Target, a eukaryotic peptidylprolyl isomerase, possibly only one domain of it: MDQDNEATEVKPEENVAESPAKAEAADASAKTPADAKAKAEPEKPKYTKRIMKKGDKQNFPLKKQAIKCNYTGRLSDGTQFDSSYNEKKKQHNPLQFKVGIGKVIKGWDEALLTMSVGEKAEITIEPEWAYGKKGMSPKIPPNATLIFEVELVGILG
Binder at the outset, a minibinder of 88 residues: MIIMMPQFLGEAKTDEERKLIIKFLNYMEKFYNEQLEKNEKFDEKKFNKYVKKFKKKNKEELKKNKNMKKIIKKFKEEYKEQFEQQLQ

The site on the target is a nonpolar hollow with a charged rim. Tyr71, Phe81, Leu95, Trp108 and Phe148 supply much of the greasy surface, loop residues Val104, Ile105 and Tyr131 add to it, and Lys88, Lys103, Lys134 and Lys139 bring positive charge around it. The binder's helix 1 enters the hollow with Ile2, Ile3, Met4, Met5 and Pro6. Its helix 2 runs past the lysines, with Asp15 and Glu29 forming salt bridges to Lys134 and Lys139, while helix 4 offers Glu78 to Lys103. No measured affinities stand behind the outcomes below; they, like the structures, are computed predictions. Each step is compared with the reference, the best design so far.

The first step places valine at Ile2, leucine at Ile3 and lysine at Arg18. What this trio does, basically, is reduce predicted binding, so the reference stands. In helix 1, Val2 keeps its neighbours and Leu3 even reaches Tyr71 and Leu95. In helix 2, however, Arg18 had packed on Lys134 and hydrogen-bonded to the backbone of Gly135; Lys18 does neither, and its positive charge still faces Lys134. That loss may matter, though the three changes are not separated.

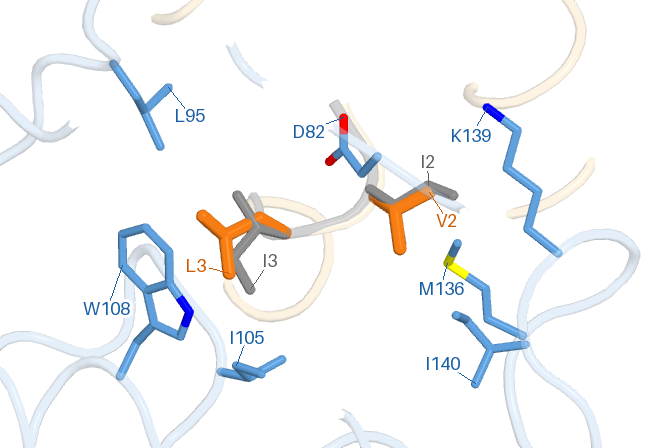
Leucine in place of Ile3 and valine in place of Ile2, near target Asp82, Leu95, Ile105 and Trp108; old side chains are gray, new ones orange and target residues blue. Throughout, dashed lines are the polar contacts of just the one model drawn; a bond that most other predictions lack is treated as absent in the text.

The next step puts phenylalanine in place of Met4, lysine in place of Met5 and lysine in place of Gln86. Looking at this set, the predicted binding verdict is strongly unfavorable, and the reference is kept. Met4 had packed on Leu95, and Met5 on Tyr131 and Met136; Gln86, in the C-terminal loop, only grazed Asn93. The model no longer places the binder reliably, so no new contacts can be read. A charged Lys5 probably suits that nonpolar spot poorly.

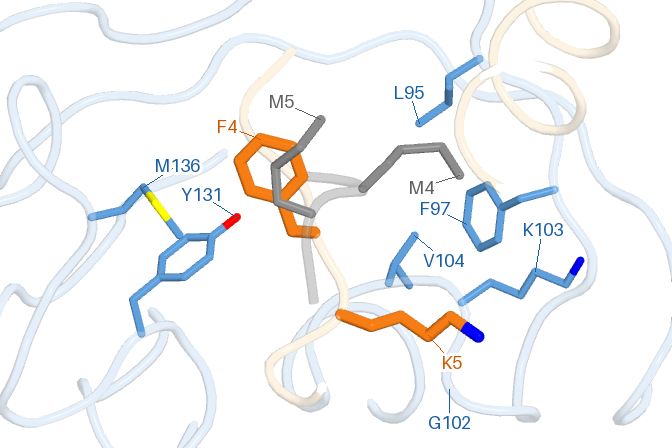
Phenylalanine in place of Met4 and lysine in place of Met5, near target Leu95, Phe97, Tyr131 and Met136.

Phenylalanine in place of Met4 returns, now with alanine in place of Leu36 and glycine in place of Glu78. Relative to the reference, this combination makes the predicted interaction much weaker, and it is dropped. Leu36, in helix 2, had no steady contact to lose, whereas Glu78 gave up a salt bridge with Lys103. Again the pose is unreliable. Phe4 is common to both failures, which hints that its bulk fits badly beside Leu95 without proving it.

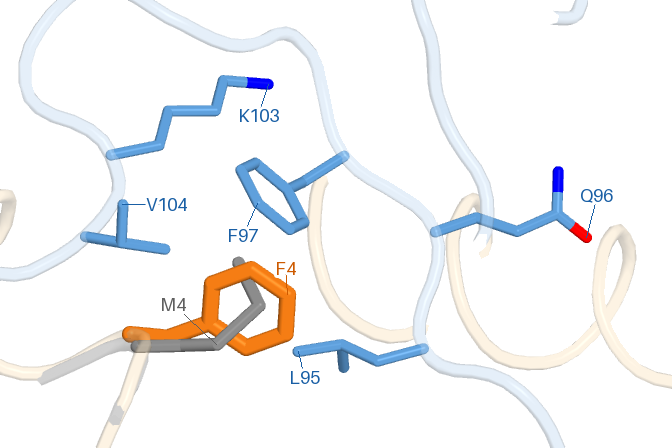
Phenylalanine in place of Met4, near target Leu95, Phe97, Lys103 and Val104.

Here glycine replaces Ile2, histidine replaces Asn26 and asparagine replaces Gln86. What these substitutions do, basically, is reduce predicted binding; the reference is unchanged. Gly2 keeps the backbone hydrogen bonds to Asp82 and Tyr131 but loses all the side-chain packing on Phe81, Lys139 and Ile140. His26, in helix 2, still bonds to the backbone of Ser137 and adds Pro138, and Asn86 packs on Gln96. The likeliest cost is the missing nonpolar side chain at position 2.

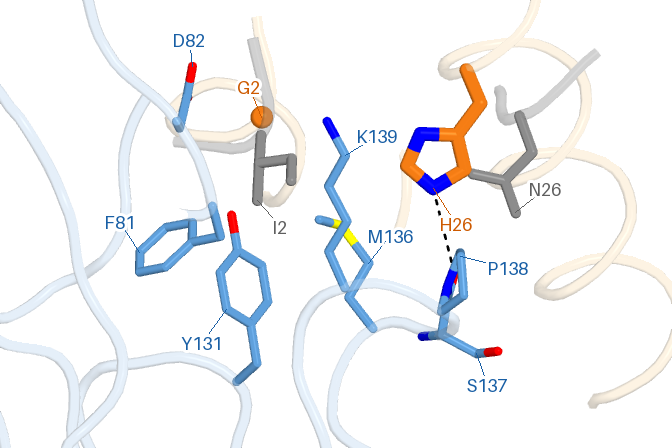
Glycine in place of Ile2 and histidine in place of Asn26, near target Phe81, Tyr131, Ser137 and Pro138.

This step pairs valine in place of Pro6 with glutamine in place of Glu78. Looking at the pair, the predicted binding verdict is neutral, and the reference is retained. Val6 packs on Val104, Ile105 and Tyr131 just as Pro6 did. Gln78 has no charge with which to hold Lys103 and merely grazes it. New hydrogen bonds, from the Met1 backbone to Asp82 and from Gln86 to the backbone of Pro94, may offset that loss.

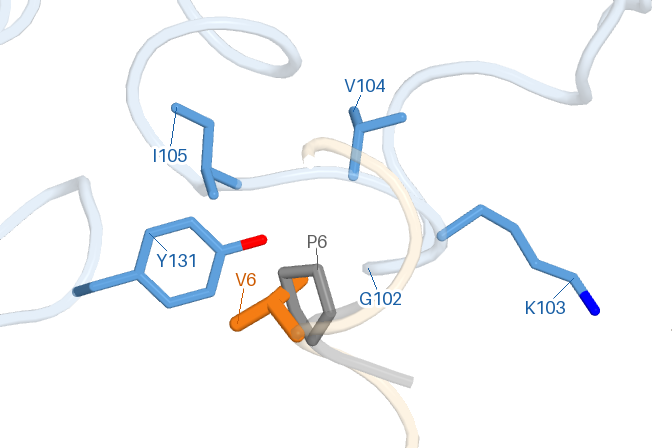
Valine in place of Pro6, near target Lys103, Val104, Ile105 and Tyr131.

Glutamine now takes the place of Met5, and lysine that of Glu78. Relative to the reference, the two together make the predicted interaction much weaker, so neither is carried forward. Met5 had packed on Tyr131 and Met136, and Glu78 had paired with Lys103. No trustworthy pose emerges to show what replaces them. Lys78 would set like charges against each other, a plausible part of the trouble, while Gln5 brings polarity to a nonpolar contact.

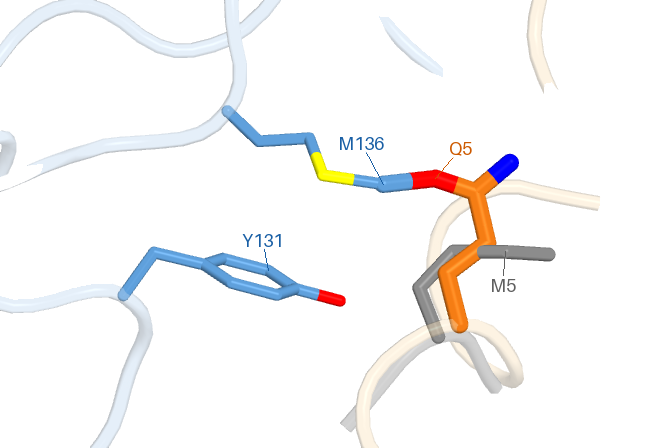
Glutamine in place of Met5, near target Tyr131 and Met136.

In this step proline replaces Ile3 and tyrosine replaces Lys38. What the pair does, basically, is boost predicted binding, and both substitutions enter the reference. Pro3 gives up the backbone hydrogen bond to Asp82 and the packing on Val104 and Ile105. In return it packs on Tyr71, keeps Trp108 and Phe148, and gains a backbone-to-backbone hydrogen bond with Ile105. Its compact nonpolar ring probably suits these aromatic neighbours. Tyr38, in helix 2, only brushes Lys88, and the pair was not tested apart.

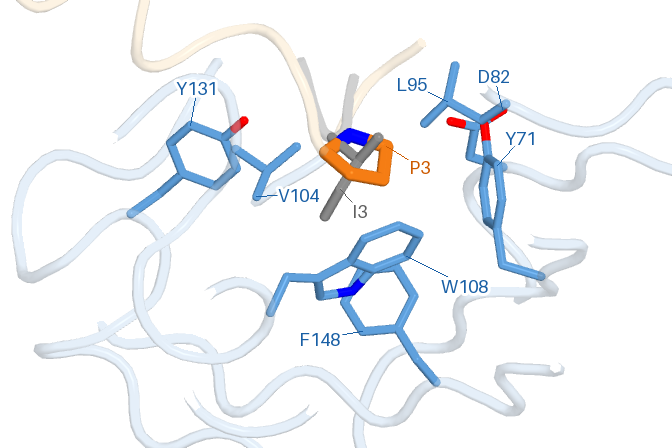
Proline in place of Ile3, near target Tyr71, Trp108, Tyr131 and Phe148.

The next substitutions are methionine in place of Leu9 and lysine in place of Glu37. Looking at them together, the predicted binding verdict is strongly unfavorable; the reference stays. Leu9, in helix 1, had packed on Tyr131 and Met136, and Met9 keeps only Tyr131. Glu37, in helix 2, had formed a salt bridge with Lys88, which Lys37 barely meets. Exchanging attraction for repulsion there is a likely contributor.

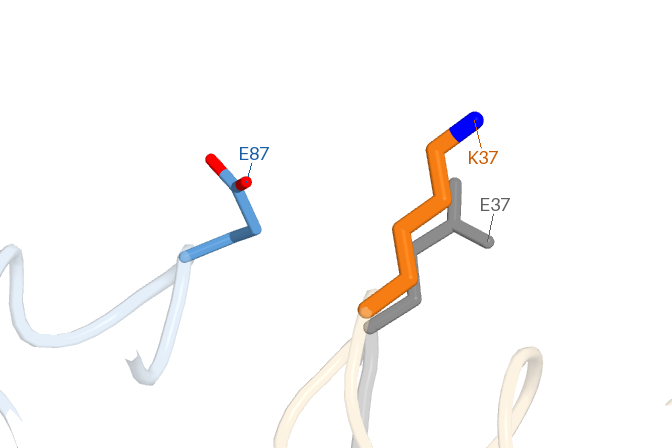
Lysine in place of Glu37, near target Glu87, with the old binder laid onto the new pose.

Alanine in place of Met4 is joined by tyrosine in place of Asp15. Relative to the reference, this pair makes the predicted interaction much weaker, and it is set aside. Met4 had filled space against Leu95, and Asp15, in helix 2, had held Lys134 by a salt bridge. The new pose is too uncertain to read. Ala4 is probably too small to replace the methionine contact, and Tyr15 lacks the acid's charge.

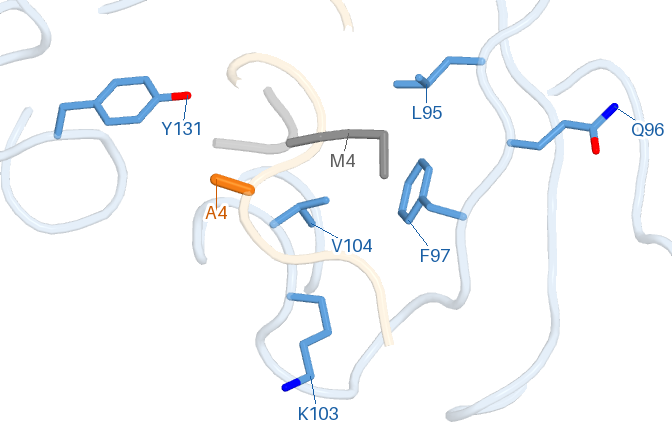
Alanine in place of Met4, near target Leu95, Phe97, Val104 and Tyr131.

Serine now replaces Ile2, and tyrosine replaces Met4. What this pair does, basically, is sharply reduce predicted binding, leaving the reference as it was. Ser2 makes a hydrogen bond to Asp82 but loses Ile2's packing and its backbone bonds to Asp82 and Tyr131. Tyr4 finds no steady partner. Met5 and Leu9 also lose contacts, with Tyr131 and Met136 respectively. One small polar group probably cannot repay so much lost nonpolar surface.

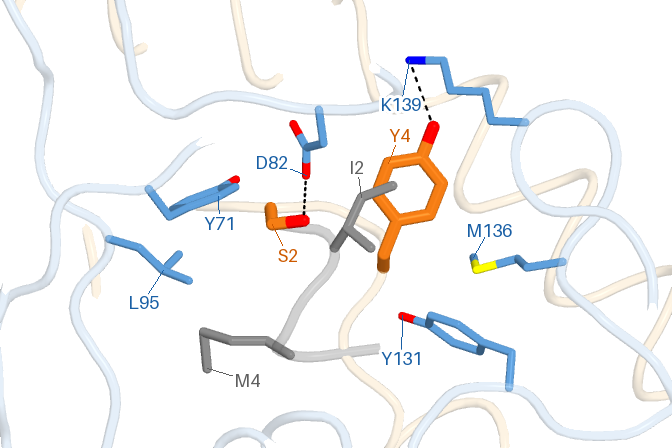
Serine in place of Ile2 and tyrosine in place of Met4, near target Asp82, Leu95, Tyr131 and Met136, with the old binder laid onto the new pose.

This step puts isoleucine in place of Pro6 and tyrosine in place of Arg18. Looking at the two, the predicted binding verdict is favorable, and both join the reference. Ile6 keeps Val104, Ile105 and Tyr131 and adds a backbone hydrogen bond to Tyr131, although Met5 loses its packing there. Tyr18 still packs on Lys134 and bonds to the backbone of Gly135. It does so without arginine's positive charge, a likely advantage beside a lysine, though the pair shares the credit.

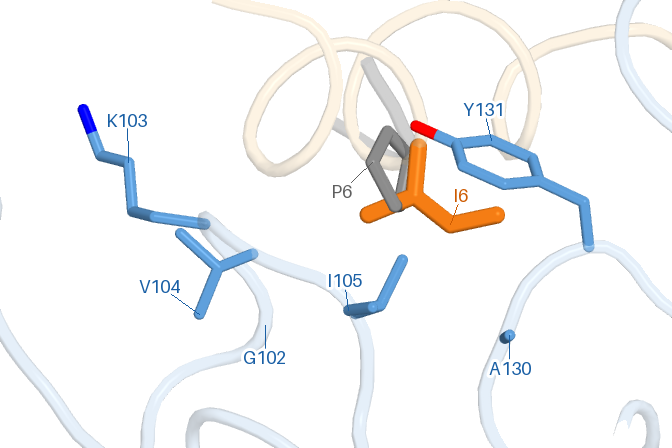
Isoleucine in place of Pro6, near target Val104, Ile105, Ala130 and Tyr131.

Lysine in place of Glu29 comes with methionine in place of Gln86. Relative to the reference, they make the predicted interaction weaker, and the reference holds. Glu29, in helix 2, had formed a salt bridge with Lys139; Lys29 has no steady contact. Met86 packs on Gln96, while Leu9 loses Met136. Placing a positive charge where an acid had faced a lysine is the probable weakness.

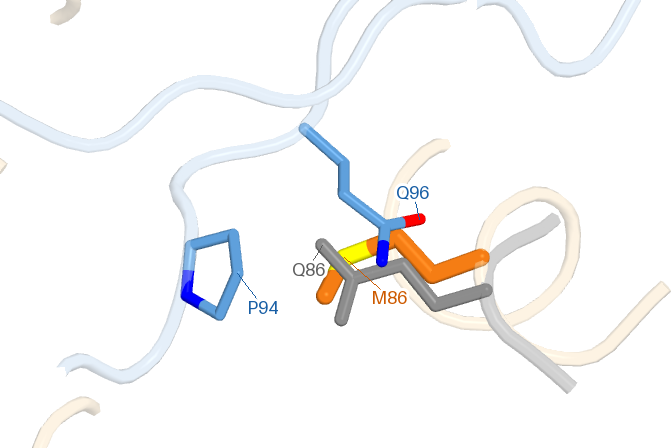
Methionine in place of Gln86, near target Pro94 and Gln96, with the old binder laid onto the new pose.

Tryptophan is placed at Ile2 and tyrosine at Glu37. What these substitutions do, basically, is reduce predicted binding, so they are not kept. Trp2 holds most of Ile2's contacts, including the backbone bonds, but loses Ile140. Tyr37 packs on Lys88, which Glu37 had met through a backbone hydrogen bond. Met5 regains Tyr131 as Ile6 loses its backbone bond there. These mixed exchanges do not clearly explain the decline.

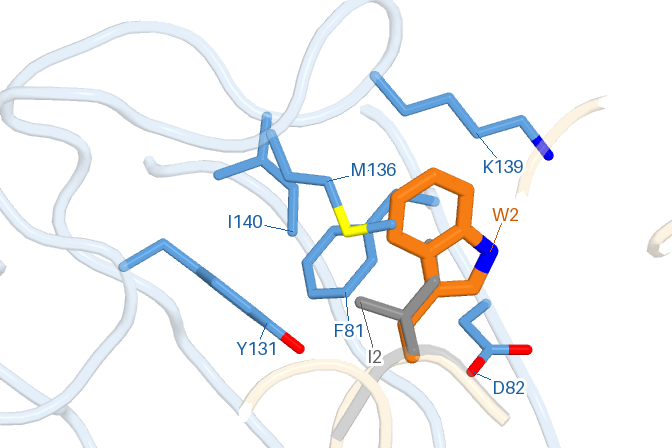
Tryptophan in place of Ile2, near target Phe81, Asp82, Lys139 and Ile140.

Glutamate in place of Pro3 is combined with tyrosine in place of Glu37. Looking at this pair, the predicted binding verdict is strongly unfavorable, and the reference remains. Pro3 had packed among Tyr71, Trp108 and Phe148 and bonded to the backbone of Ile105. The variant has no dependable pose, but an acidic side chain is probably poorly suited to that aromatic pocket.

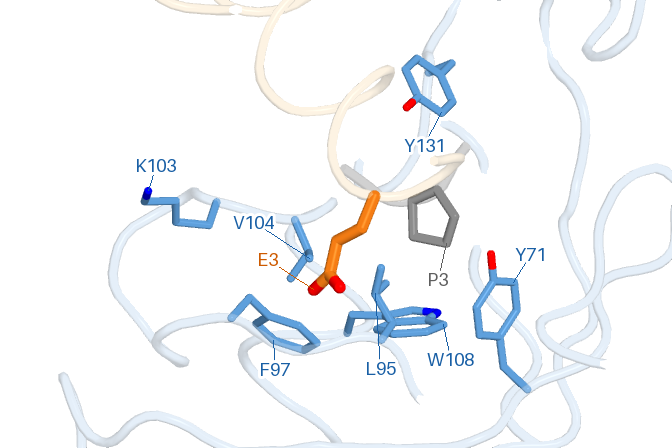
Glutamate in place of Pro3, near target Tyr71, Trp108, Val104 and Tyr131, with the variant laid onto the earlier design's pose.

Three substitutions follow: leucine for Ile2, asparagine for Met4 and isoleucine for Leu36. Relative to the reference, they make the predicted interaction much weaker, and none is adopted. Ile2 had packed on Phe81, Met136 and Ile140, and Met4 on Leu95, while Leu36 only skimmed the loop at Asn93. The new pose is unreliable. Polar Asn4 against Leu95 is a reasonable suspect, but the others cannot be excused.

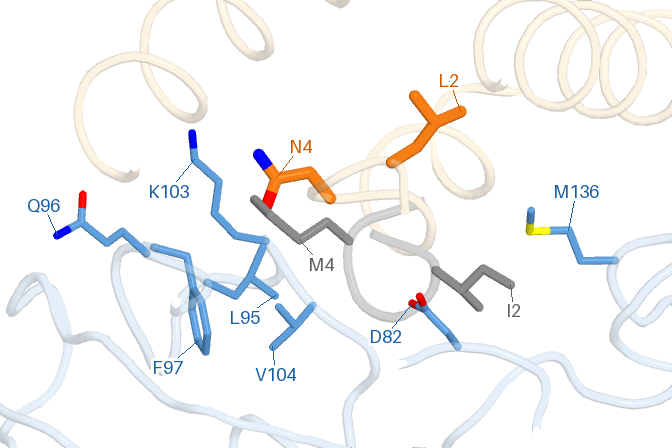
Leucine in place of Ile2 and asparagine in place of Met4, near target Asp82, Leu95, Phe97 and Met136, with the variant laid onto the earlier design's pose.

Phenylalanine replaces Asp15, and lysine replaces Gln82. What the pair does, basically, is sharply reduce predicted binding; the reference persists. Asp15 had its salt bridge with Lys134, and Gln82, in helix 4, a hydrogen bond to the backbone of Gln96. No clear pose shows their successors at work. Phe15 cannot offer Lys134 a negative charge, which may be part of the cost.

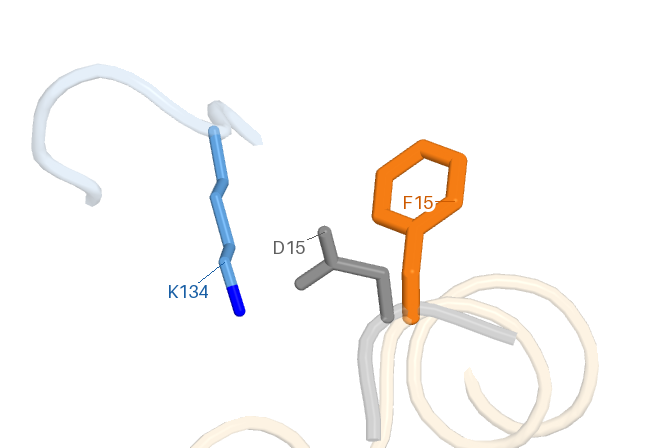
Phenylalanine in place of Asp15, near target Lys134, with the variant laid onto the earlier design's pose.

This step sets valine in place of Tyr79, valine in place of Gln85 and asparagine in place of Gln86. Looking at the trio, the predicted binding verdict is favorable, and all three enter the reference. Position 79, in helix 4, has no steady target contact before or after. Val85 touches Gln96 more lightly than Gln85 did, and Asn86 shifts from Asn93 and Pro94 to graze Gln96 and Leu156. Leu36 now packs on Asn93. These small changes do not fully account for the gain.

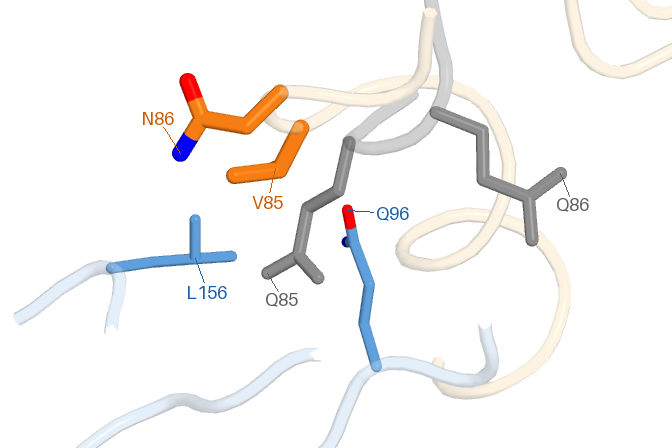
Asparagine in place of Gln86 and valine in place of Gln85, near target Gln96 and Leu156, with the old binder laid onto the new pose.

Serine in place of Ile22 is paired with threonine in place of Asn26, both in helix 2. Relative to the reference, they make the predicted interaction neither stronger nor weaker, and the reference is kept. Ser22 only skims Met136, where Ile22 had packed. Thr26 trades a hydrogen bond to the backbone of Ser137 for packing on Pro138. A new hydrogen bond from Tyr38 to Lys88 may help balance the losses.

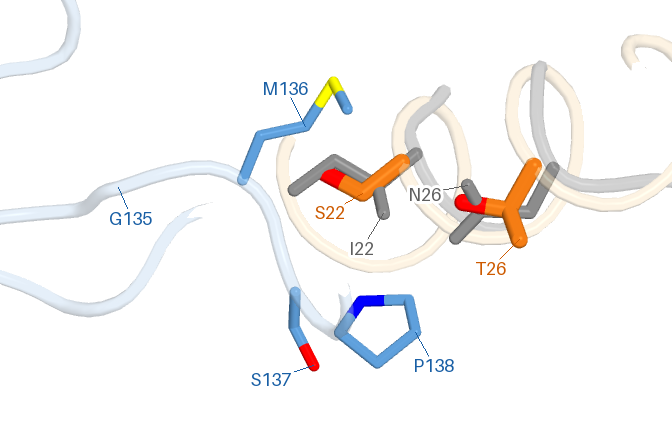
Threonine in place of Asn26 and serine in place of Ile22, near target Met136, Ser137 and Pro138.

The overall best is therefore the design carrying Pro3, Ile6, Tyr18, Tyr38, Val79, Val85 and Asn86, with predicted binding far stronger than at the outset: MIPMMIQFLGEAKTDEEYKLIIKFLNYMEKFYNEQLEYNEKFDEKKFNKYVKKFKKKNKEELKKNKNMKKIIKKFKEEVKEQFEVNLQ

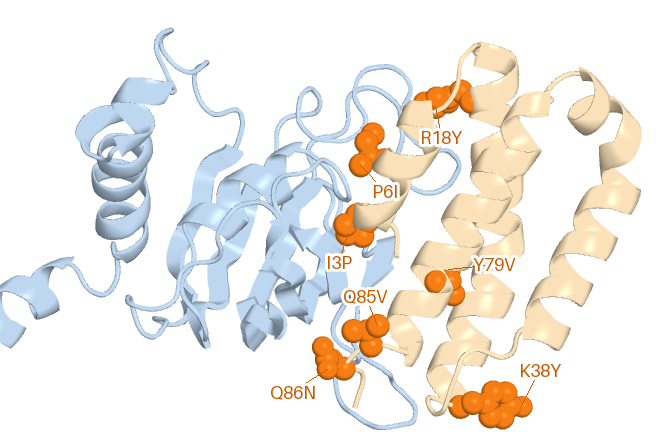
The whole complex, target in pale blue and binder in pale orange, with side chains that differ from the starting design as orange spheres.

What this target wants, as far as the predictions go, is a nonpolar helix 1 set deep in the hollow. Position 2 favors isoleucine against Phe81 and Ile140: valine, leucine, tryptophan, glycine and serine all appear in weaker combinations. Position 3 favors proline among Tyr71, Trp108 and Phe148, fittingly for an enzyme family that acts at proline. Position 4 favors methionine beside Leu95; larger, smaller and polar replacements all coincide with large losses. Position 5 favors methionine over lysine or glutamine, and position 6 accepts proline or valine alike, with isoleucine part of a gain. Since every step changed several residues, these remain preferences, not isolated effects.

Around the rim, the predictions favor acids facing lysines: Asp15 to Lys134, Glu29 to Lys139 and Glu37 to Lys88. Glu78 pairs with Lys103, yet neutral glutamine there came at no net cost alongside Val6, so that charge may be dispensable. Tyrosine at position 18 combines packing on Lys134 with a hydrogen bond to Gly135. Positions 22 and 26 seem more forgiving, at least when changed together to serine and threonine. The things to avoid are added positive charge near the lysines, and charged or polar side chains in the hollow, where a single new hydrogen bond does not appear to make up for lost packing.